# A nanobody against the helical face of Csm2

A lone histidine offers the only aromatic ring in a largely charged and polar site on Csm2, a CRISPR system Cms protein from Thermosyntropha. The structures described here are computed, and each effect on binding is a judgement drawn from a prediction model's assessment of the interface, not a measurement.

Target sequence, possibly one domain of the protein: MAQTAAKSQDLIERARSIVEDMKGNDGKLAITTSQIRKFLAGVNRLENKYRIFKNDYISQHGRKPDKLPAEMEQEIRFLEVKLIYQVGRENNNYKKEKLKQFYNHLAPDIKNIGNNPEKFEEFCRLMEAITAFHKYEGGGE

Starting nanobody (VHH): EVQLVESGGGLVQAGGSLRLSCVASGITIEKRYMAWYRQPPGNERDWVATIHRGRTYYADSVKGRFTVSRDNAKNTLYLQMNSLEPEDTATYYCWDSRNNIWGQGTLVTVSS

Numbering runs sequentially along each chain and follows no antibody scheme. Replaced residues are always the binder's, and the partners they contact are the target's. At the start, the binder's CDR1 and CDR2 loops lie along the target helix bearing Glu13, Ser17 and Asp21, while CDR3 meets target Gln101, Asn104 and His105. Each candidate is made from the best design so far.

## CDR2 near target Asp10

Candidate 1 makes Y58W, at a CDR2 tyrosine that only grazes target Asp10. It is a much poorer predicted binder than the start. The model finds no reliable pose, and so slight an original contact does not explain why.

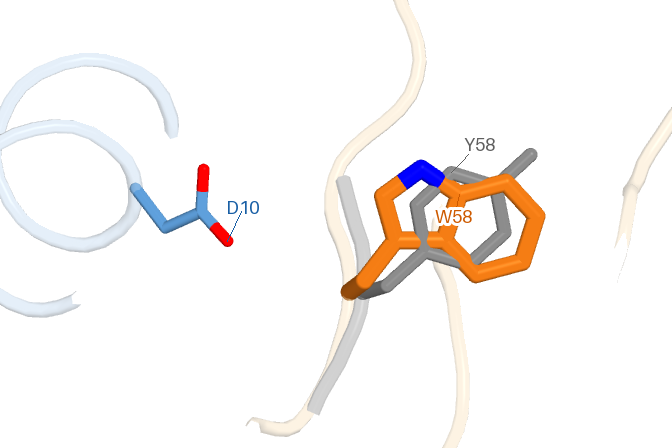
Y58W beside target Asp10, with the old side chain gray, the new one orange and the target blue. In every panel, a dashed line is a polar contact in that particular model; the text counts only contacts that most of the models share.

Candidate 2 is Y58L+W95L+R98K. Besides Tyr58, it alters CDR3's Trp95, which rests on target Asn104, His105 and Pro108, and Arg98, which lies against Gln101 and makes a backbone hydrogen bond to Asn104. The result is a large predicted loss. No dependable pose emerges; losing the broad tryptophan ring may contribute, but its effect is not isolated.

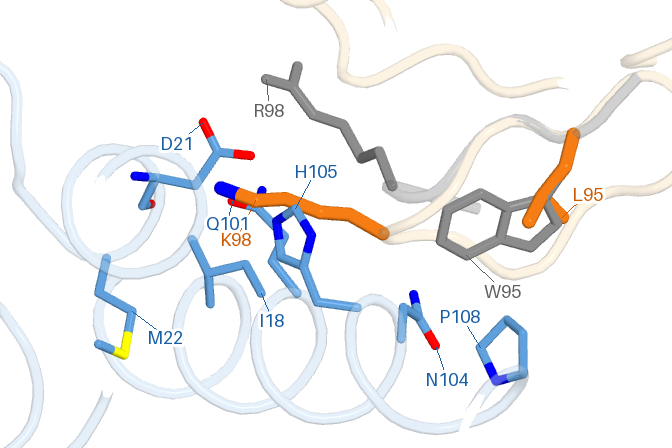
W95L and R98K among target residues including Gln101, Asn104, His105 and Pro108.

Candidate 3 makes Y57N. The CDR2 tyrosine covers target Glu13, Arg14 and Ser17, hydrogen bonding to Ser17 and the backbone of Glu13. This is a much better predicted binder and becomes the best design so far. Asn57 sits against target Gln9, and the pose shifts. Binder Tyr33 leaves Ile18 and His105 to touch Arg14 and hydrogen bond to Asp10, binder Glu44 gains a salt bridge to Lys119, and binder Tyr37 leaves Pro108. The smaller side chain probably helps by letting the nanobody settle differently.

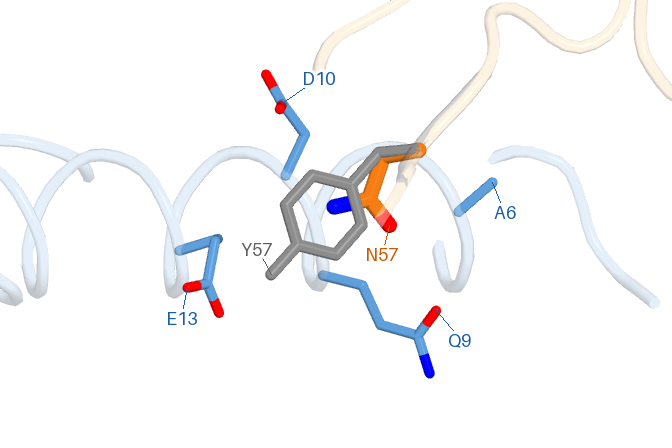
Y57N with target Ala6, Gln9, Asp10 and Glu13.

Candidate 4 is N57Y+R98N+N100A. Asn57 touches target Gln9, and CDR3's Asn100 meets Asn104 and Pro108. Arg98 now forms a salt bridge with Asp21, alongside its contacts with Gln101 and Asn104. The combination is a poorer predicted binder. In a different pose, Tyr57 spans target Asp10, Glu13, Arg14 and Ser17, Asn98 hydrogen bonds to Gln101, and Ala100 hardly reaches Asn104. These contacts may not repay the lost salt bridge.

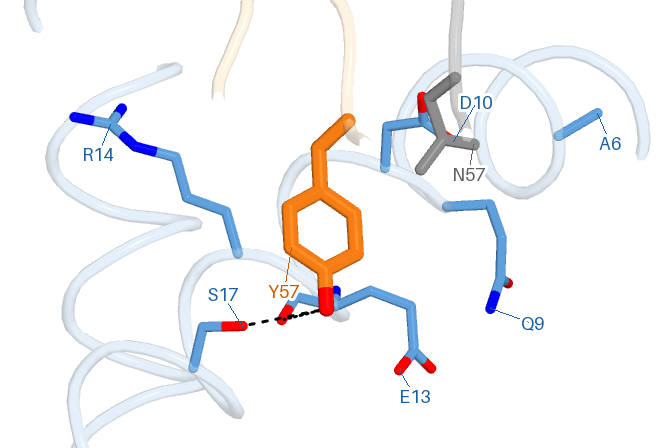
N57Y along the target stretch from Ala6 to Ser17.

## The binder's arginines and the target's acidic helix

Candidate 5 makes R98N alone, replacing the arginine that pairs with target Asp21 and leans on Gln101. It brings a large predicted loss. The nanobody can no longer be placed with confidence, which suggests that the arrangement adopted with Asn57 depends on a long, positive side chain reaching Asp21.

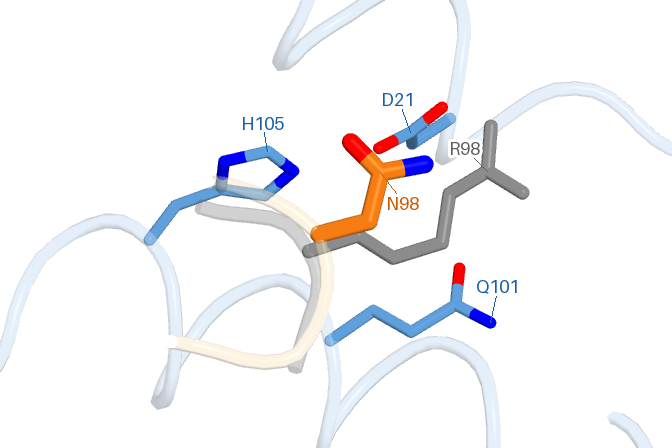
R98N with target Asp21, Gln101 and His105.

Candidate 6 is Y33W+R55I+R98K. CDR1's Tyr33 hydrogen bonds to target Asp10 and lies over Glu13, Arg14 and Ser17; CDR2's Arg55 pairs with Glu13, and Arg98 with Asp21. It is a much poorer predicted binder. No convincing pose forms, even though position 98 stays positive. Tryptophan lacks the tyrosine hydroxyl and isoleucine cannot form a salt bridge, so several causes are plausible.

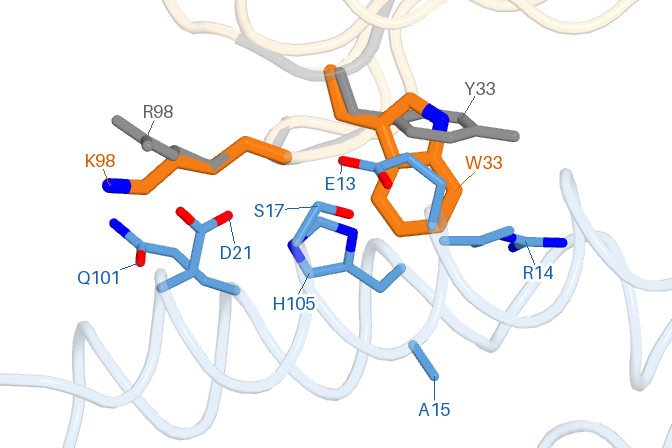
Y33W and R98K near target Glu13, Arg14, Ser17, Asp21 and Gln101.

Candidate 7 combines E30S+R53K+N57Y. Glu30 in CDR1 has no lasting target contact, Arg53 in CDR2 forms a salt bridge with target Glu20, and Asn57 touches Gln9. The predicted loss is large. Lys53 only brushes Glu20, while Tyr57 recovers its original hydrogen bonds. As the pose shifts, binder Tyr33 returns to Ile18 and His105 and loses its bond to Asp10, and binder Glu44 parts from Lys119. Undoing much of candidate 3's rearrangement is a likely cause, perhaps with the lost Glu20 pairing.

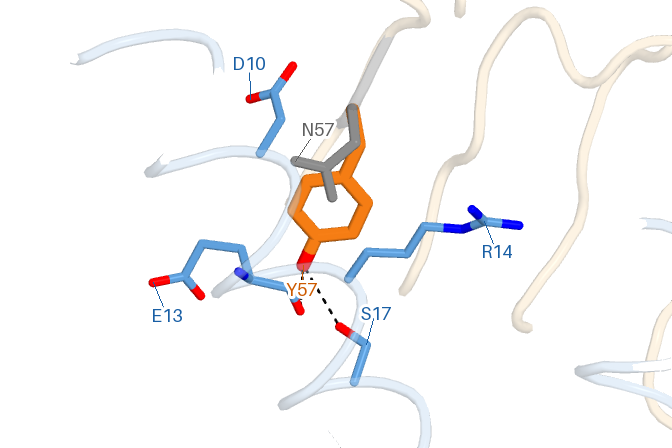
N57Y with target Asp10, Glu13, Arg14 and Ser17.

Candidate 8 makes R55K, where the arginine pairs with target Glu13 but also sits near the like charge of target Arg16. Predicted binding is about unchanged, and the replacement is not kept. Lys55 touches Glu13 without the salt bridge or the close approach to Arg16, and binder Thr50 picks up Asp10. A lost attraction and a relieved repulsion may roughly cancel.

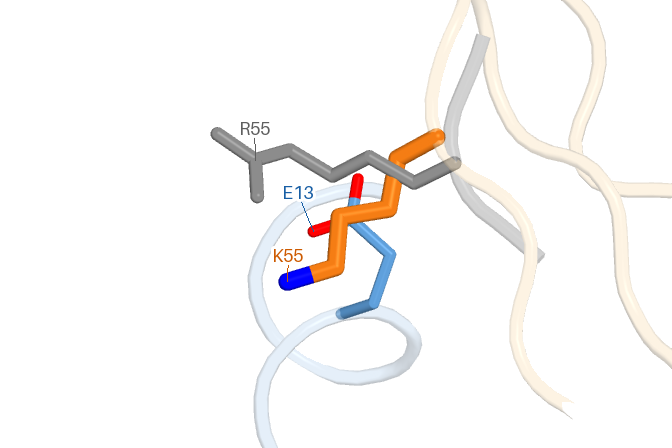
R55K beside target Glu13.

## Binder Tyr33 and the CDR3 loop

Candidate 9 is Y33I+R98Y+N99Y. It alters the binder's partners for target Asp10 and Asp21, along with Asn99, which only skims Asn104. This is a much poorer predicted binder. The model settles on no trustworthy pose, possibly because a hydrogen bond and a salt bridge disappear together.

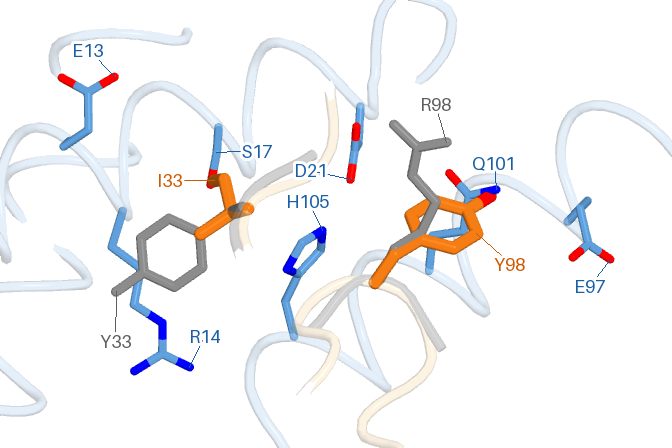
Y33I and R98Y near target Arg14, Ser17, Asp21, Gln101 and His105.

Candidate 10, Y33F+S97D+R98G, again changes Tyr33 and Arg98, this time with Ser97, which hydrogen bonds to target His105. A large predicted loss follows. With no reliable pose, the reasons are conjecture: phenylalanine drops the hydroxyl, glycine removes the side chain that reaches target Asp21, and aspartate adds negative charge near an acidic helix.

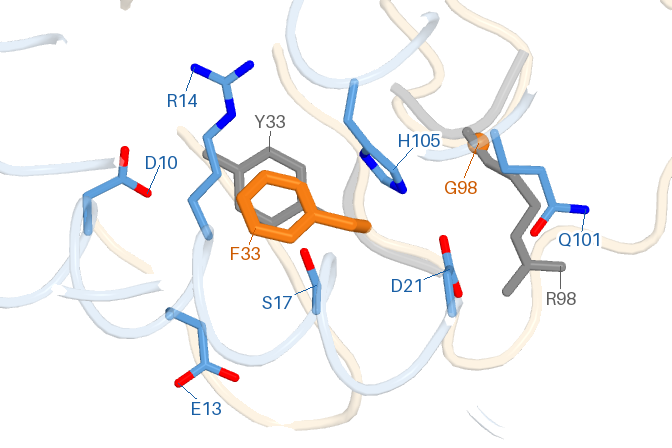
Y33F and R98G with target residues including Asp10, Ser17, Asp21 and His105.

Candidate 11 is R55G+S97G+N100T. Arg55 pairs with target Glu13, Ser97 bonds to His105, and Asn100 rests against Asn104 and Pro108. It is a much poorer predicted binder. Its placement is uncertain even with Arg98 intact; the glycines remove side chains and may also loosen both loops.

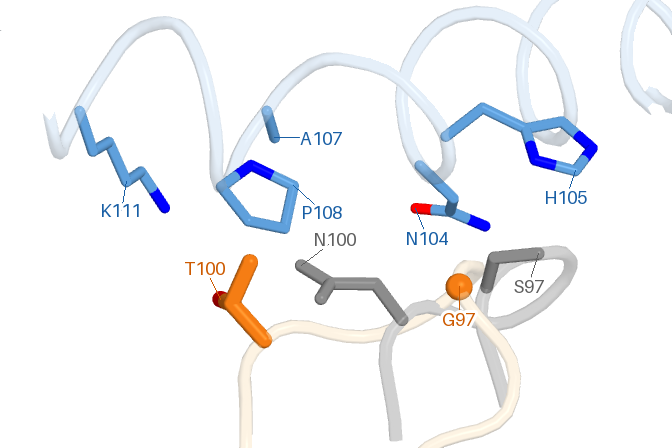
N100T and S97G near target Asn104, His105 and Pro108.

Candidate 12 makes R98Y alone, at the arginine contacting target Asp21 and Gln101. The outcome is a large predicted loss. No clear pose results, and as with candidate 5, a neutral side chain seems unable to stand in for the salt bridge in this arrangement.

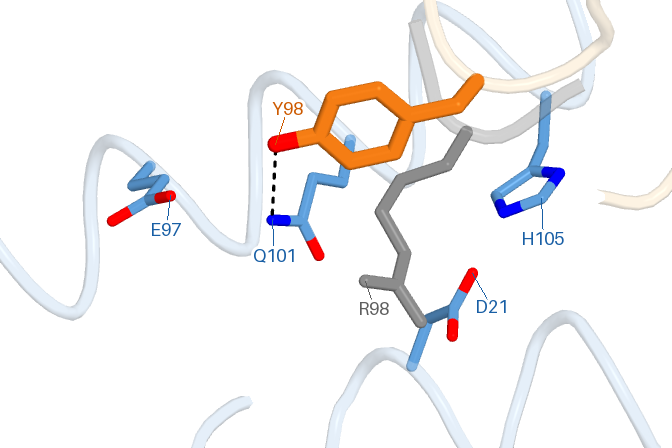
R98Y with target Asp21, Glu97, Gln101 and His105.

## The loops facing target Glu20 and Gln101

Candidate 13 is H52V+R98D+N99D. CDR2's His52 hydrogen bonds to target Glu13 and Glu20 and lies against Arg16 and Ser17; Arg98 pairs with Asp21, and Asn99 grazes Asn104. It is a much poorer predicted binder. The model cannot place it reliably, perhaps because Asp98 sets a negative charge opposite target Asp21.

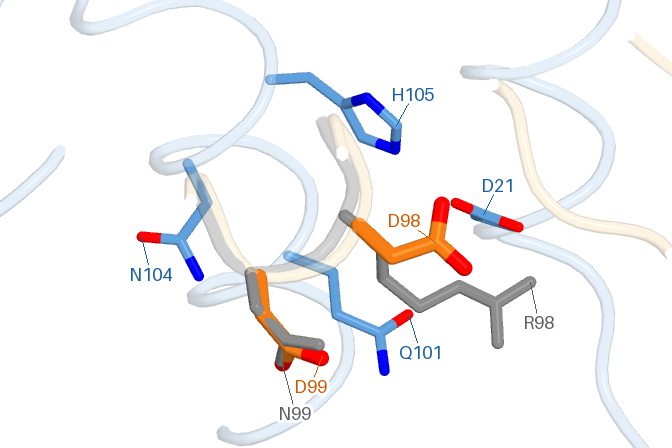
R98D and N99D with target Asp21, Gln101, Asn104 and His105.

Candidate 14 is H52V+N57Y+R98N. It replaces the histidine bonded to target Glu13 and Glu20, the asparagine on Gln9 and the arginine paired with Asp21. The result is a large predicted gain, making this the best design so far. The pose is different: Val52 rests on target Glu20, Tyr57 lies over Arg16 and Ser17, and Asn98 hydrogen bonds to Gln101.

The replacements probably work together, since R98N alone is a large predicted loss and N57Y+R98N also appears in candidate 4. That comparison hints that removing the histidine opens an arrangement suited to Tyr57 and Asn98, although H52V is never tested alone.

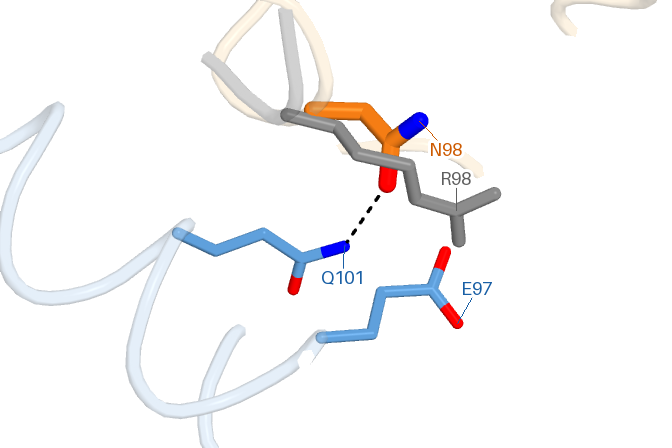
R98N with target Glu97 and Gln101.

## CDR1 and the contacts from target Asp10 to Asn25

Candidate 15 is K31G+A59K+N100A. Lys31 in CDR1 only brushes target Asn25, Ala59 in CDR2 scarcely reaches Asp10, and Asn100 sits against Asn104. It is a better predicted binder, and all three replacements carry forward. Lys59 forms a salt bridge with Asp10, Gly31 has no steady contact, Ala100 stays on Asn104, and binder Ser97 gains contact with Gln101. The new charge pair is a plausible reason, but no candidate separates it from the other changes.

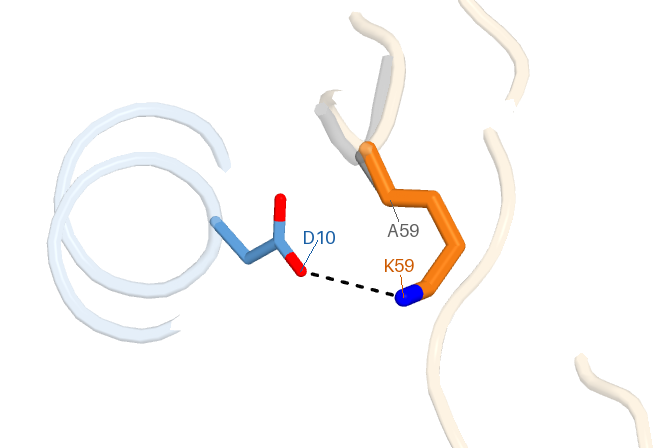
A59K beside target Asp10.

Candidate 16 is R32L+R55K+N99D. Arg32 in CDR1 and Asn99 make glancing contacts with target Glu97 and Asn104 respectively, while Arg55 now pairs with Glu20. Predicted binding stays about level, so the best design so far is retained. Leu32 has no lasting contact, Asp99 still skims Asn104, and binder Asp60 gains Gln9. Lys55 keeps the salt bridge, though near the like charge of target Lys23. Preserving that bridge while changing marginal contacts probably explains the tolerance.

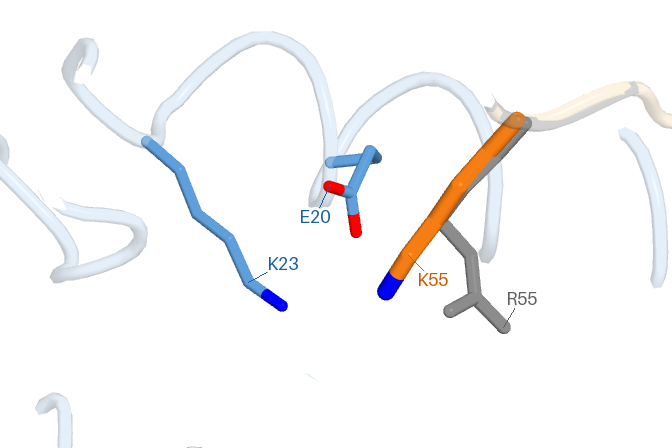
R55K with target Glu20 and Lys23.

Candidate 17 is Y33D+V52Y+S97T. Tyr33 now hydrogen bonds to target Ser17 and lies against Asp21 and His105, and Val52 touches Glu20. Ser97 hydrogen bonds to Asp21, meets Gln101 and His105, and makes a backbone bond to Asn104. The predicted loss is large. No dependable pose remains; Asp33 may repel target Asp21, and the bulkier residues at 52 and 97 may crowd the interface.

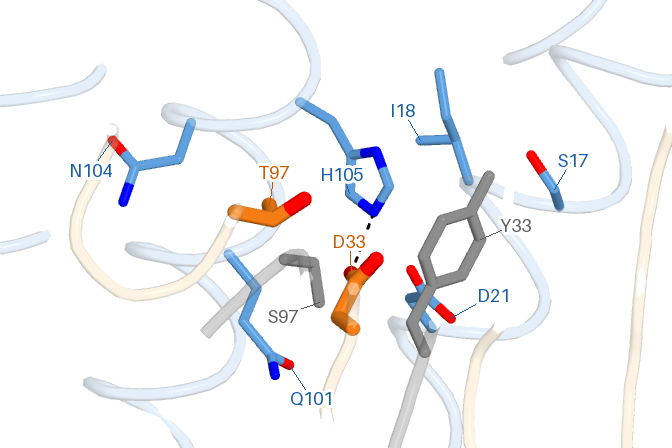
S97T and Y33D near target Ser17, Asp21, Gln101, Asn104 and His105.

## The whole interface

The overall best is candidate 15, a much better predicted binder than the start, with a confidently modelled interface. It carries K31G+H52V+A59K+R98N+N100A, with position 57 back at its original tyrosine.

Final sequence: EVQLVESGGGLVQAGGSLRLSCVASGITIEGRYMAWYRQPPGNERDWVATIVRGRTYYKDSVKGRFTVSRDNAKNTLYLQMNSLEPEDTATYYCWDSNNAIWGQGTLVTVSS

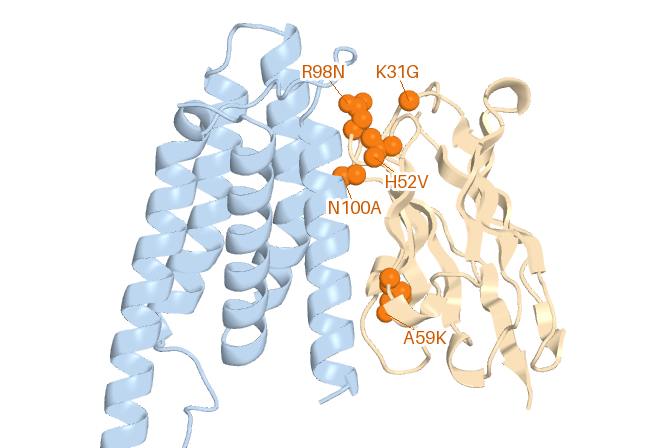
The whole final complex, with the target pale blue, the binder pale orange and side chains that differ from the start as orange spheres.

The predictions favor aromatic side chains laid across the target's helices. Binder Tyr33 links Ser17 and Asp21 with His105, Trp95 covers Asn104 and His105, Trp47 lies over Asp10, Glu13 and Arg14, and Tyr57 spans Arg16, Ser17 and Glu20. Around them, the favored design matches charges: binder Lys59 with target Asp10, Arg53 and Arg55 with Glu20, and Glu44 with Lys119. Lysine also appears acceptable at 55. Compact binder residues complete the fit, with Val52 against Glu20 and polar Ser97 and Asn98 bonding to Asp21 and Gln101.

The predictions argue against tryptophan at binder position 58 and suggest caution with acidic residues facing target Asp21. Every candidate replacing binder Tyr33, Trp95 or Ser97 is a large predicted loss, though always with other replacements present. Preferences at 57 and 98 depend on the pose: alongside His52 the predictions favor Asn57 and Arg98, but they most favor Val52, Tyr57 and Asn98 taken as a set.